Student: The target is RlpA, a bacterial endolytic peptidoglycan transglycosylase: MWRVLLAGSFLALLSACTTPSFRTTPSDDNDHERYSGHYNESGEASYYGAKHQGKKTASGERFDQAQLTAAHRTLPFGTRVQVTNLDNNKTVVVRINDRGPFNRKRLIDISKSAAEQLDMLKAGTAPVRVQSLD

The starting design is an 80-residue minibinder: REEEFDRLERRIMREVERVRRSGGSPEVYREFLREAERVSREIFAIFDEMENPSDEDEDMARAVFEVIRRGYLLYRRLRQ

Predicted structure:
């Protein structure tokens, strides 16, 4: 009965993709979780301590120190950034899944796995450059 | 302070509820976005005034940001 009609309504994907009404604003800023442009900023990085393991991040995802993730104050969740350790030129790509750091002296807090790849575990912090990827 | 984060959470939850009740009105969603940006700024301002913020303070802030994210996801779902 109506279940057959619901199967037909799944094909409505095409109509939702083509209508201007699904552009919730008249500009390219209708998706808050998408940061356009070439983000490039330098500052101090640190990494999450072990006590954060399993805690819920601001994205609702649980923090896993083995994943390549980071906290940033404003970059949309899901944004991928290259982090370059300016002390040794090592790089890592991380996905933003949390808000912070809550200390303005820091630009980004990265997972332990990311800090390992940047060779910054011993120092605890490092000067970094953070660049968005398309 | 815990009371400040509770007030911010309630403020943004009210805006999320308005989005839900409107069935995803773009105008109501734009109001939600403005409020979300204000709440975000207020959260970081609270931390700027703290001398030694605790892990609990940060967890409370993350909970408010998660409510904001739920508003984004709700709107996208209602517009599909």
């Amino acid at each position: 009965m109506w279940r057959v009609l619901l199967a037909g309504s799944f094909l409505a994907l095409l109509s939702a993709c083509t209508t201007p009404s699904f552009r919730t604003t008249p500009s390219d800023d209708n998706d808050h979780e998408r940061y356009s442009g070439h983000y490039n900023e330098s500052g101090e990085a640190s990494y999450y301590g072990a006590k954060h393991q399993g805690k819920k991040t601001a994205s609702g995802e649980r923090f896993d120190q083995a994943q390549l993730t980071a906290a940033h104050r404003t970059l949309p969740f899901g944004t991928r950034v290259q982090v370059t350790n300016l002390d040794n030129n090592k790089t890592v790509v991380v996905r933003i899944n949390d808000r912070g750091p809550f200390n303005r002296k820091r630009l980004i807090d990265i997972s332990k796995s990311a800090a390992e790849q940047l060779d910054m575990l011993k120092a605890g912090t490092a000067p970094v450059r953070v660049q968005s990827l398309d | 302070r815990e009371e400040e984060f509770d007030r911010l959470e309630r403020r943004i939850m009210r805006e999320v509820e308005r989005v839900r009740r409107s069935g995803g009105s773009p105008e109501v969603y734009r109001e939600f976005l403005r409020e979300a940006e204000r709440v975000s700024r207020e959260i970081f301002a609270i931390f700027d005034e703290m001398e030694n913020p605790s892990d609990e303070d940060e967890d409370m802030a993350r909970a408010v940001f998660e409510v904001i994210r739920r508003g984004y996801l709700l709107y996208r779902r209602l517009r599909q």

Where do they meet?

Tutor: Mostly on the target's loops. Binder helices 2 and 3 surround the target's Phe102 with Phe44, Phe47, Glu58, Ala61, Arg62 and Phe65. Around this cluster, salt bridges reach the target's Lys51, Lys55, Lys56, Asp98 and Arg104. All structures and outcomes here come from computation rather than measurement.

Student: With that as the parent sequence, what does changing the binder's arginine 62 to tyrosine do?

Tutor: Arg62, on helix 3, lies against the target's Ala58 and Phe102 and forms a salt bridge with its Asp98. The mutant is far less likely to bind, by the model. It has no reliable placement, but a rigid, neutral ring presumably cannot replace a flexible, positive side chain beside an aspartate.

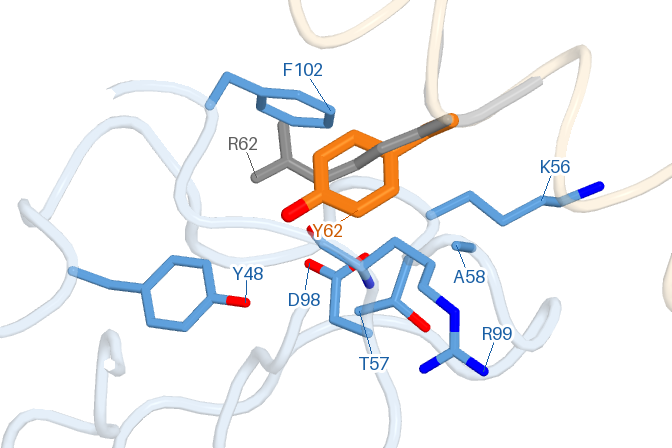
Arginine 62 to tyrosine, overlaid on the parent's pose, with the old side chain gray, the new one orange, and target residues including Ala58, Asp98 and Phe102 blue. In every panel, a dashed line is a polar contact in that particular model; some don't hold up in repeat predictions, and the text doesn't count them.

Student: What about tyrosine 72 to valine?

Tutor: Tyr72, further along helix 3, rests on the target's Glu33. The modelled interaction gets weaker. The binder shifts, and valine only grazes the target's Asp29 and Asp31, perhaps being too short to replace the ring's contact.

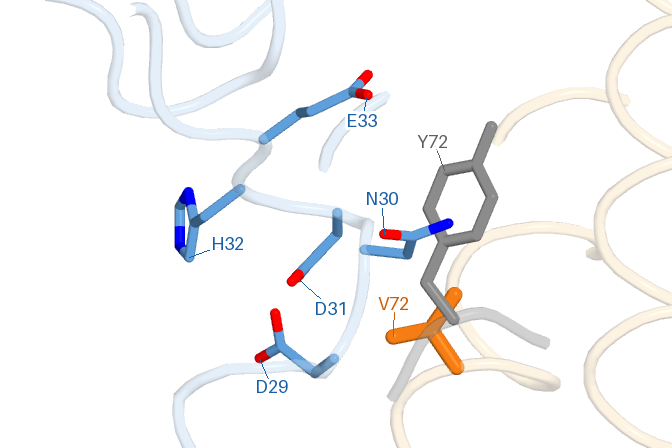
Tyrosine 72 to valine, with target residues Asp29 through Glu33.

Student: And alanine 61 to isoleucine?

Tutor: Ala61, on helix 3, sets its methyl group against the target's Phe102. The change is predicted to destabilize the complex greatly. No convincing arrangement emerges, and the likely reason is that a branched side chain takes space the target's ring needs.

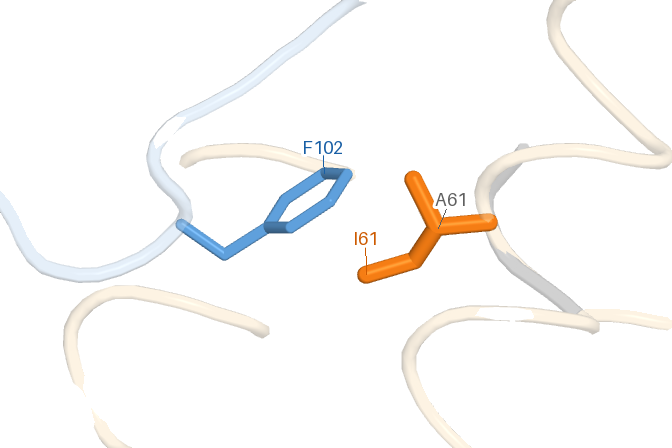
Alanine 61 to isoleucine, overlaid on the parent's pose beside target Phe102.

Student: How does isoleucine 43 to leucine fare?

Tutor: Ile43, on helix 2, only brushes the target's Phe102. This mutant is predicted to bind much more weakly, and its position is uncertain. So light a contact hardly explains that, though moving the side chain's branch might disturb packing between the binder's helices.

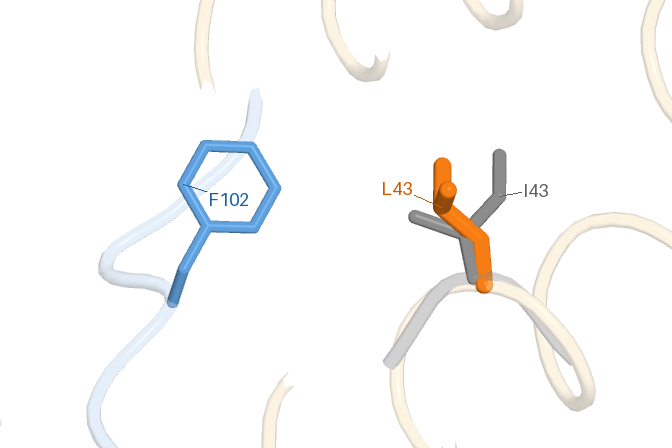
Isoleucine 43 to leucine, overlaid on the parent's pose near target Phe102.

Student: What happens with phenylalanine 44 to isoleucine?

Tutor: Phe44, on helix 2, presses against the target's Arg73 and Phe102. The modelled interaction gets far weaker, leaving no dependable pose. Isoleucine is also hydrophobic, so the ring's reach and flat face probably matter.

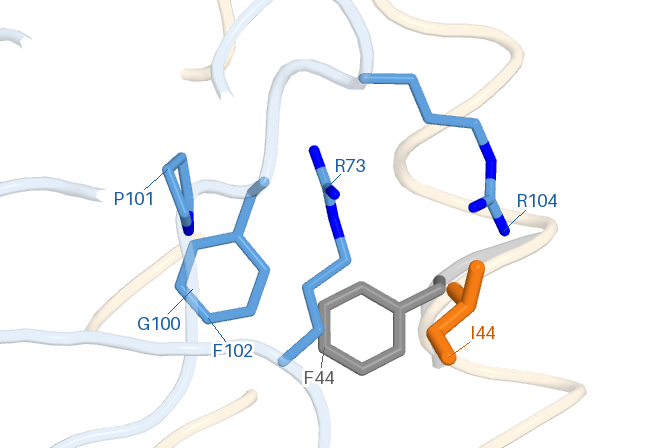
Phenylalanine 44 to isoleucine, overlaid on the parent's pose, with target residues including Arg73 and Phe102.

Student: And arginine 62 to glutamate?

Tutor: This replaces the partner of the target's Asp98, which also touches its Ala58 and Phe102. Predicted binding is much weaker, and the model cannot settle on a placement. Glutamate would plausibly repel Asp98, and the tyrosine result likewise suggests that positive charge is useful here.

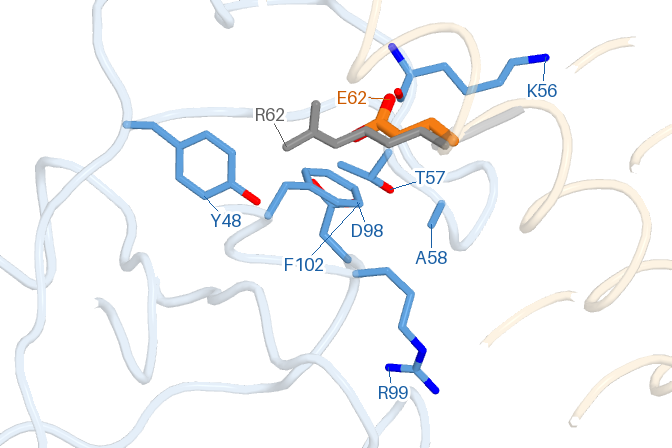
Arginine 62 to glutamate, overlaid on the parent's pose, with target residues including Ala58, Asp98 and Phe102.

Student: What about phenylalanine 44 to tyrosine?

Tutor: Phe44 is again the ring against the target's Arg73 and Phe102. This change is predicted to stabilize the complex, and it joins the parent sequence. Tyrosine keeps both contacts and adds a hydrogen bond to the backbone of Arg73. The binder shifts and its Phe65 leaves the target's Ala58, but a ring with a polar anchor seems to outweigh that loss.

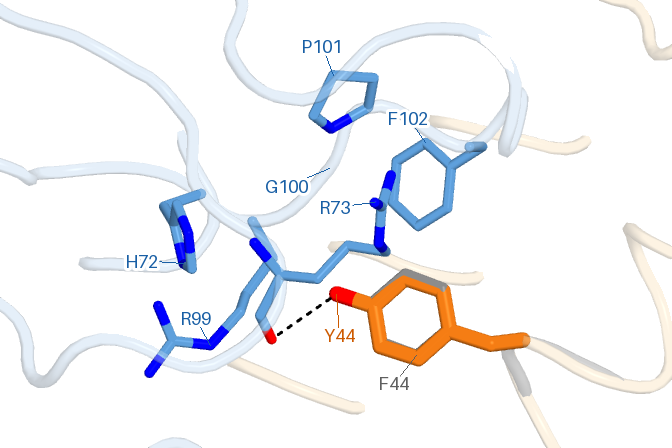
Phenylalanine 44 to tyrosine, with the old binder overlaid on the new pose and target residues including Arg73 and Phe102.

Student: On that parent, what does tyrosine 72 to isoleucine do?

Tutor: Tyr72 now only skims the target's Glu33. Predicted binding is about the same, so tyrosine stays. The pose moves and isoleucine finds no lasting contact, which suggests there is little to lose here in this parent.

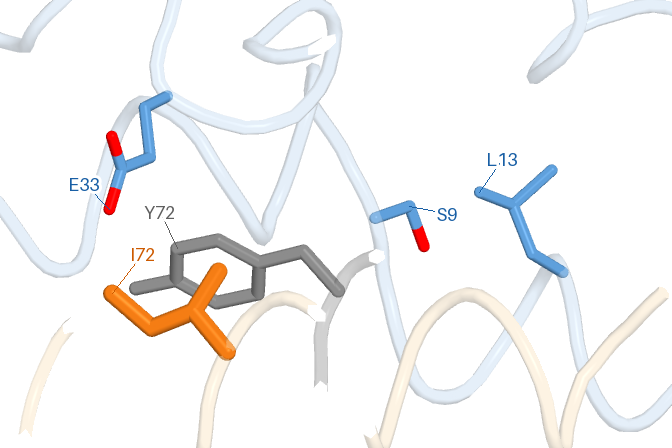
Tyrosine 72 to isoleucine, with target Ser9, Leu13 and Glu33.

Student: And arginine 76 to methionine?

Tutor: Arg76, on helix 3, leans on the target's Asn30 and hydrogen-bonds to its backbone. By the model, the mutant is less likely to bind. The binder moves, and methionine holds no steady contact, probably because its side chain cannot donate that hydrogen bond.

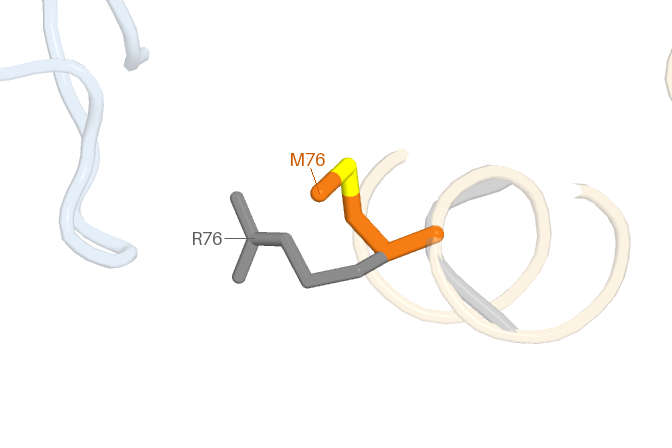
Arginine 76 to methionine, with the old binder overlaid on the new pose and no target residue close enough to draw.

Student: How about phenylalanine 47 to tyrosine?

Tutor: Phe47, on helix 2, meets the target's Phe102. The change is predicted to destabilize the complex severely, and no trustworthy pose results. Unlike at position 44, the added hydroxyl may enter a tight, nonpolar space without a partner.

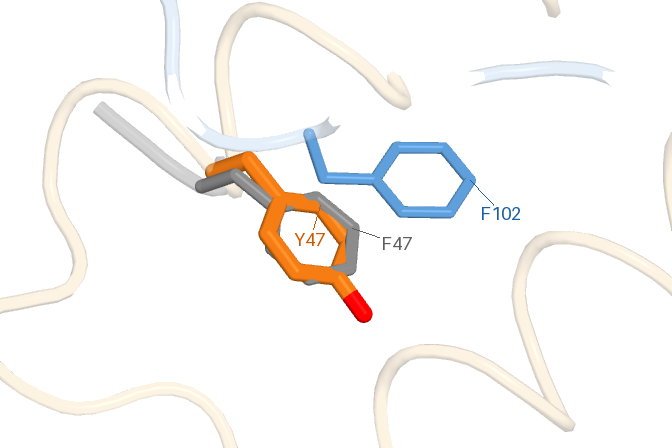
Phenylalanine 47 to tyrosine, with target Phe102.

Student: What does glutamate 4 to isoleucine do?

Tutor: Glu4 sits on helix 1 and has no persistent contact with the target. The mutant is predicted to bind more tightly and becomes the parent sequence. Isoleucine has no such contact either, while the pose shifts and the binder's Arg62 loses its close packing against the target's Asp98. The contacts don't explain the gain; an effect on the binder's own fold is possible.

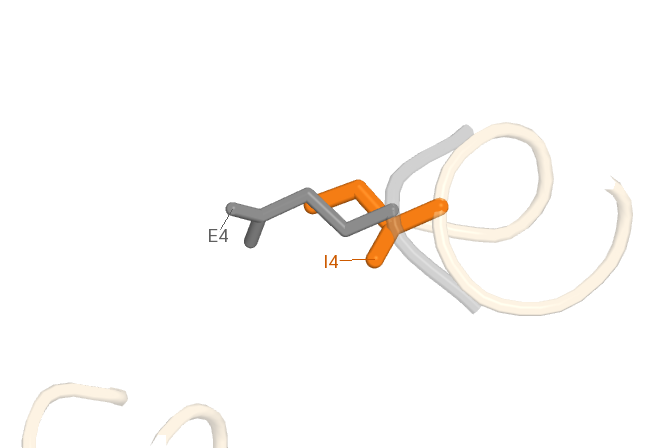
Glutamate 4 to isoleucine, with no target residue close enough to draw.

Student: And glutamate 58 to proline?

Tutor: Glu58, early in helix 3, lies alongside the target's Phe102. The modelled interaction gets much weaker, with no clear placement. Proline lacks a backbone amide hydrogen and may distort the helix beside that ring.

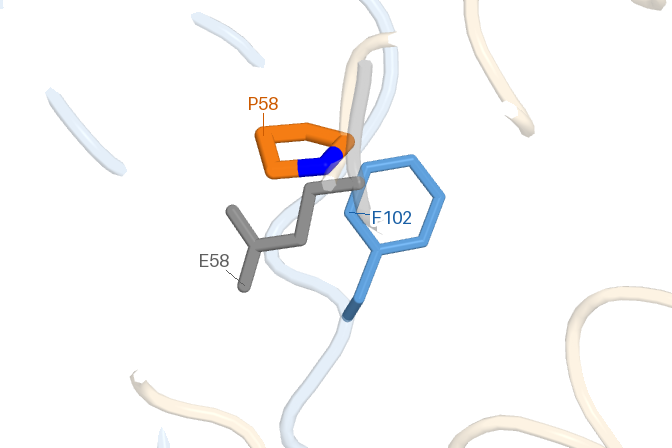
Glutamate 58 to proline, overlaid on the parent's pose beside target Phe102.

Student: What about glutamate 58 to isoleucine?

Tutor: The starting point is the same contact with the target's Phe102. This mutant is far less likely to bind, by the model. Isoleucine still touches the ring, but the binder shifts and its Arg62 no longer does. Perhaps branching near the backbone fits poorly, or glutamate's charge helps steady the helix.

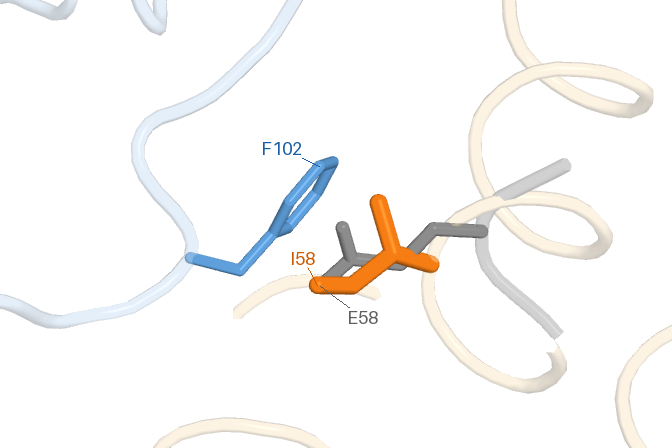
Glutamate 58 to isoleucine, with target Phe102.

Student: And phenylalanine 47 to glycine?

Tutor: Phe47 supplies one of the rings against the target's Phe102. The mutant is predicted to bind far more weakly. Glycine scarcely reaches Phe102, and the binder's Ile43 settles against it in a shifted pose. Together with the tyrosine result, this suggests a space closely matched to phenylalanine.

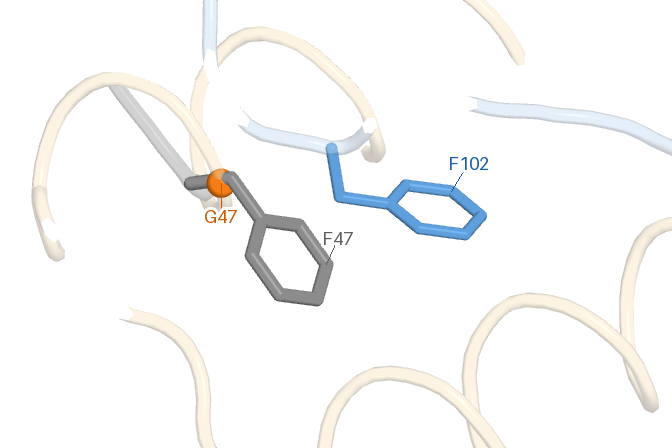
Phenylalanine 47 to glycine, with the old binder overlaid on the new pose beside target Phe102.

Student: How does aspartate 48 to proline fare?

Tutor: Asp48, on helix 2, sits against the target's Arg104 and forms a salt bridge with it. The change is predicted to destabilize the complex. Proline still touches Arg104 as the pose adjusts, but the charge pairing is gone. That is the likely cost, possibly along with helix strain.

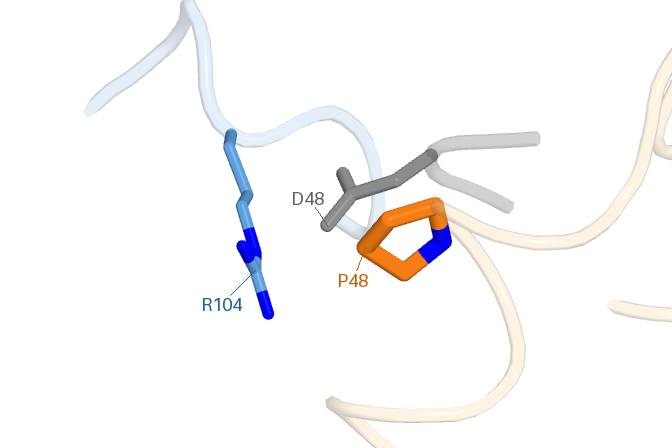
Aspartate 48 to proline, with target Arg104.

Student: What happens with glutamate 66 to arginine?

Tutor: Glu66, on helix 3, rests against the target's Lys56 in a salt bridge. The modelled interaction gets stronger, so the parent sequence takes this change. Arginine hydrogen-bonds to the backbone of the target's Lys56 and Thr57 and lies along its Lys56, Ala58 and Gly60. The pose shifts, bringing the binder's Arg62 against the target's Thr57. Arginine's length and hydrogen-bond donors suit exposed backbone carbonyls, apparently more than repaying the lost salt bridge.

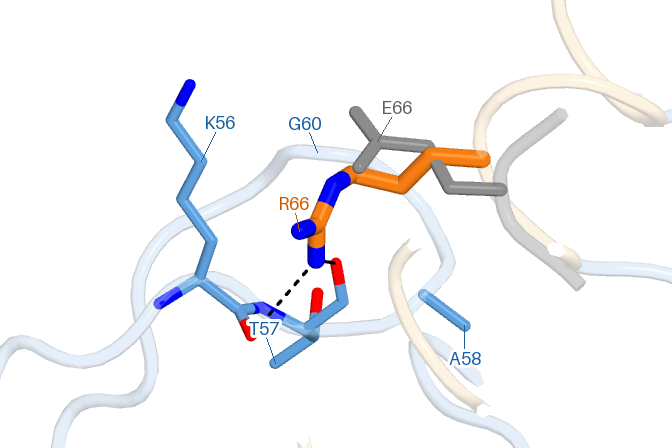
Glutamate 66 to arginine, with target Lys56, Thr57, Ala58 and Gly60.

Student: And tyrosine 72 to isoleucine on this parent?

Tutor: Here Tyr72 makes only glancing contact with the target's Asp31 and His32. Predicted binding is essentially unchanged, and tyrosine is kept. The pose shifts and isoleucine again has no steady partner, consistent with a position at the edge of the interface.

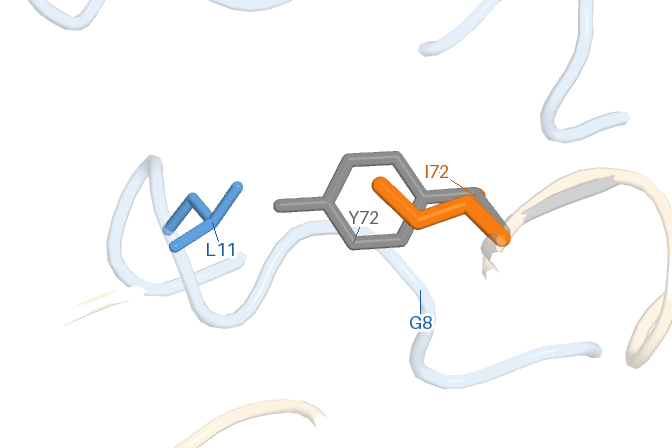
Tyrosine 72 to isoleucine, with the old binder overlaid on the new pose and target Gly8 and Leu11.

Student: What about glutamate 58 to tryptophan?

Tutor: Glu58 still flanks the target's Phe102. The change is predicted to destabilize the complex greatly. Tryptophan keeps that contact, and in the altered pose the binder's Arg62 regains packing against the target's Asp98, so the contacts don't account for the loss. Proline, isoleucine and tryptophan all remove a charge and a flexible, helix-friendly side chain, and either could matter.

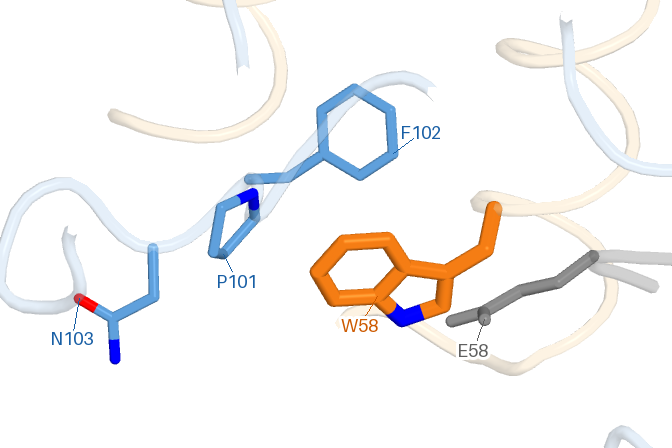
Glutamate 58 to tryptophan, with target Pro101, Phe102 and Asn103.

Student: Which design comes out best overall?

Tutor: The one combining phenylalanine 44 to tyrosine, glutamate 4 to isoleucine and glutamate 66 to arginine: REEIFDRLERRIMREVERVRRSGGSPEVYREFLREAERVSREIYAIFDEMENPSDEDEDMARAVFRVIRRGYLLYRRLRQ

It is predicted to bind far more tightly than the start, and its interface is modelled with confidence.

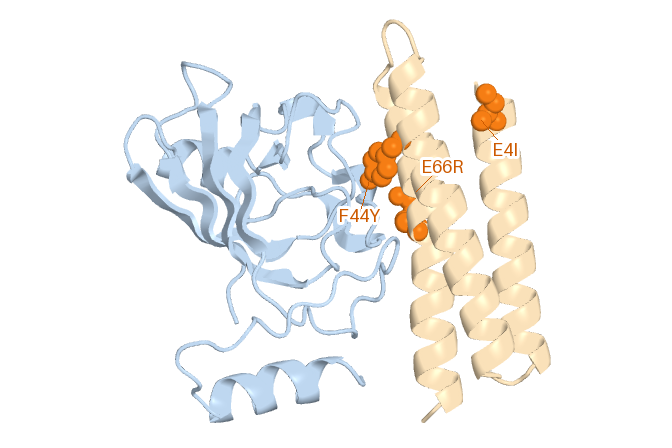
The whole final complex, with the target pale blue, the binder pale orange, and the changed side chains Ile4, Tyr44 and Arg66 as orange spheres.

Student: So what does this target want from a binder?

Tutor: The predictions favor a snug pocket for the target's Phe102, built from the binder's Ile43, Tyr44, Phe47, Glu58, Ala61 and Phe65. That means a small side chain at 61, a plain aromatic ring at 47, isoleucine at 43, glutamate at 58, and at 44 a ring that can hydrogen-bond to the target's backbone.

Around the pocket, they favor arginine at 62 for the target's Asp98, aspartate at 48 for its Arg104, and arginine at 66 for the backbone of its Lys56 and Thr57. The binder's Asp55, Asp59 and Arg69 pair with the target's Lys51, Lys55 and Asp31, though no mutant tests them. Further out, the model prefers arginine to methionine at 76 and, for unclear reasons, isoleucine to glutamate at 4. Position 72 tolerates isoleucine in the later parents, although valine weakens predicted binding in the starting design.

The predictions argue against crowding or hollowing the pocket, removing the charge at 62, and putting proline at 48 or 58. Near the target's Phe102, even an added hydroxyl or a moved methyl group can sharply weaken the modelled interaction.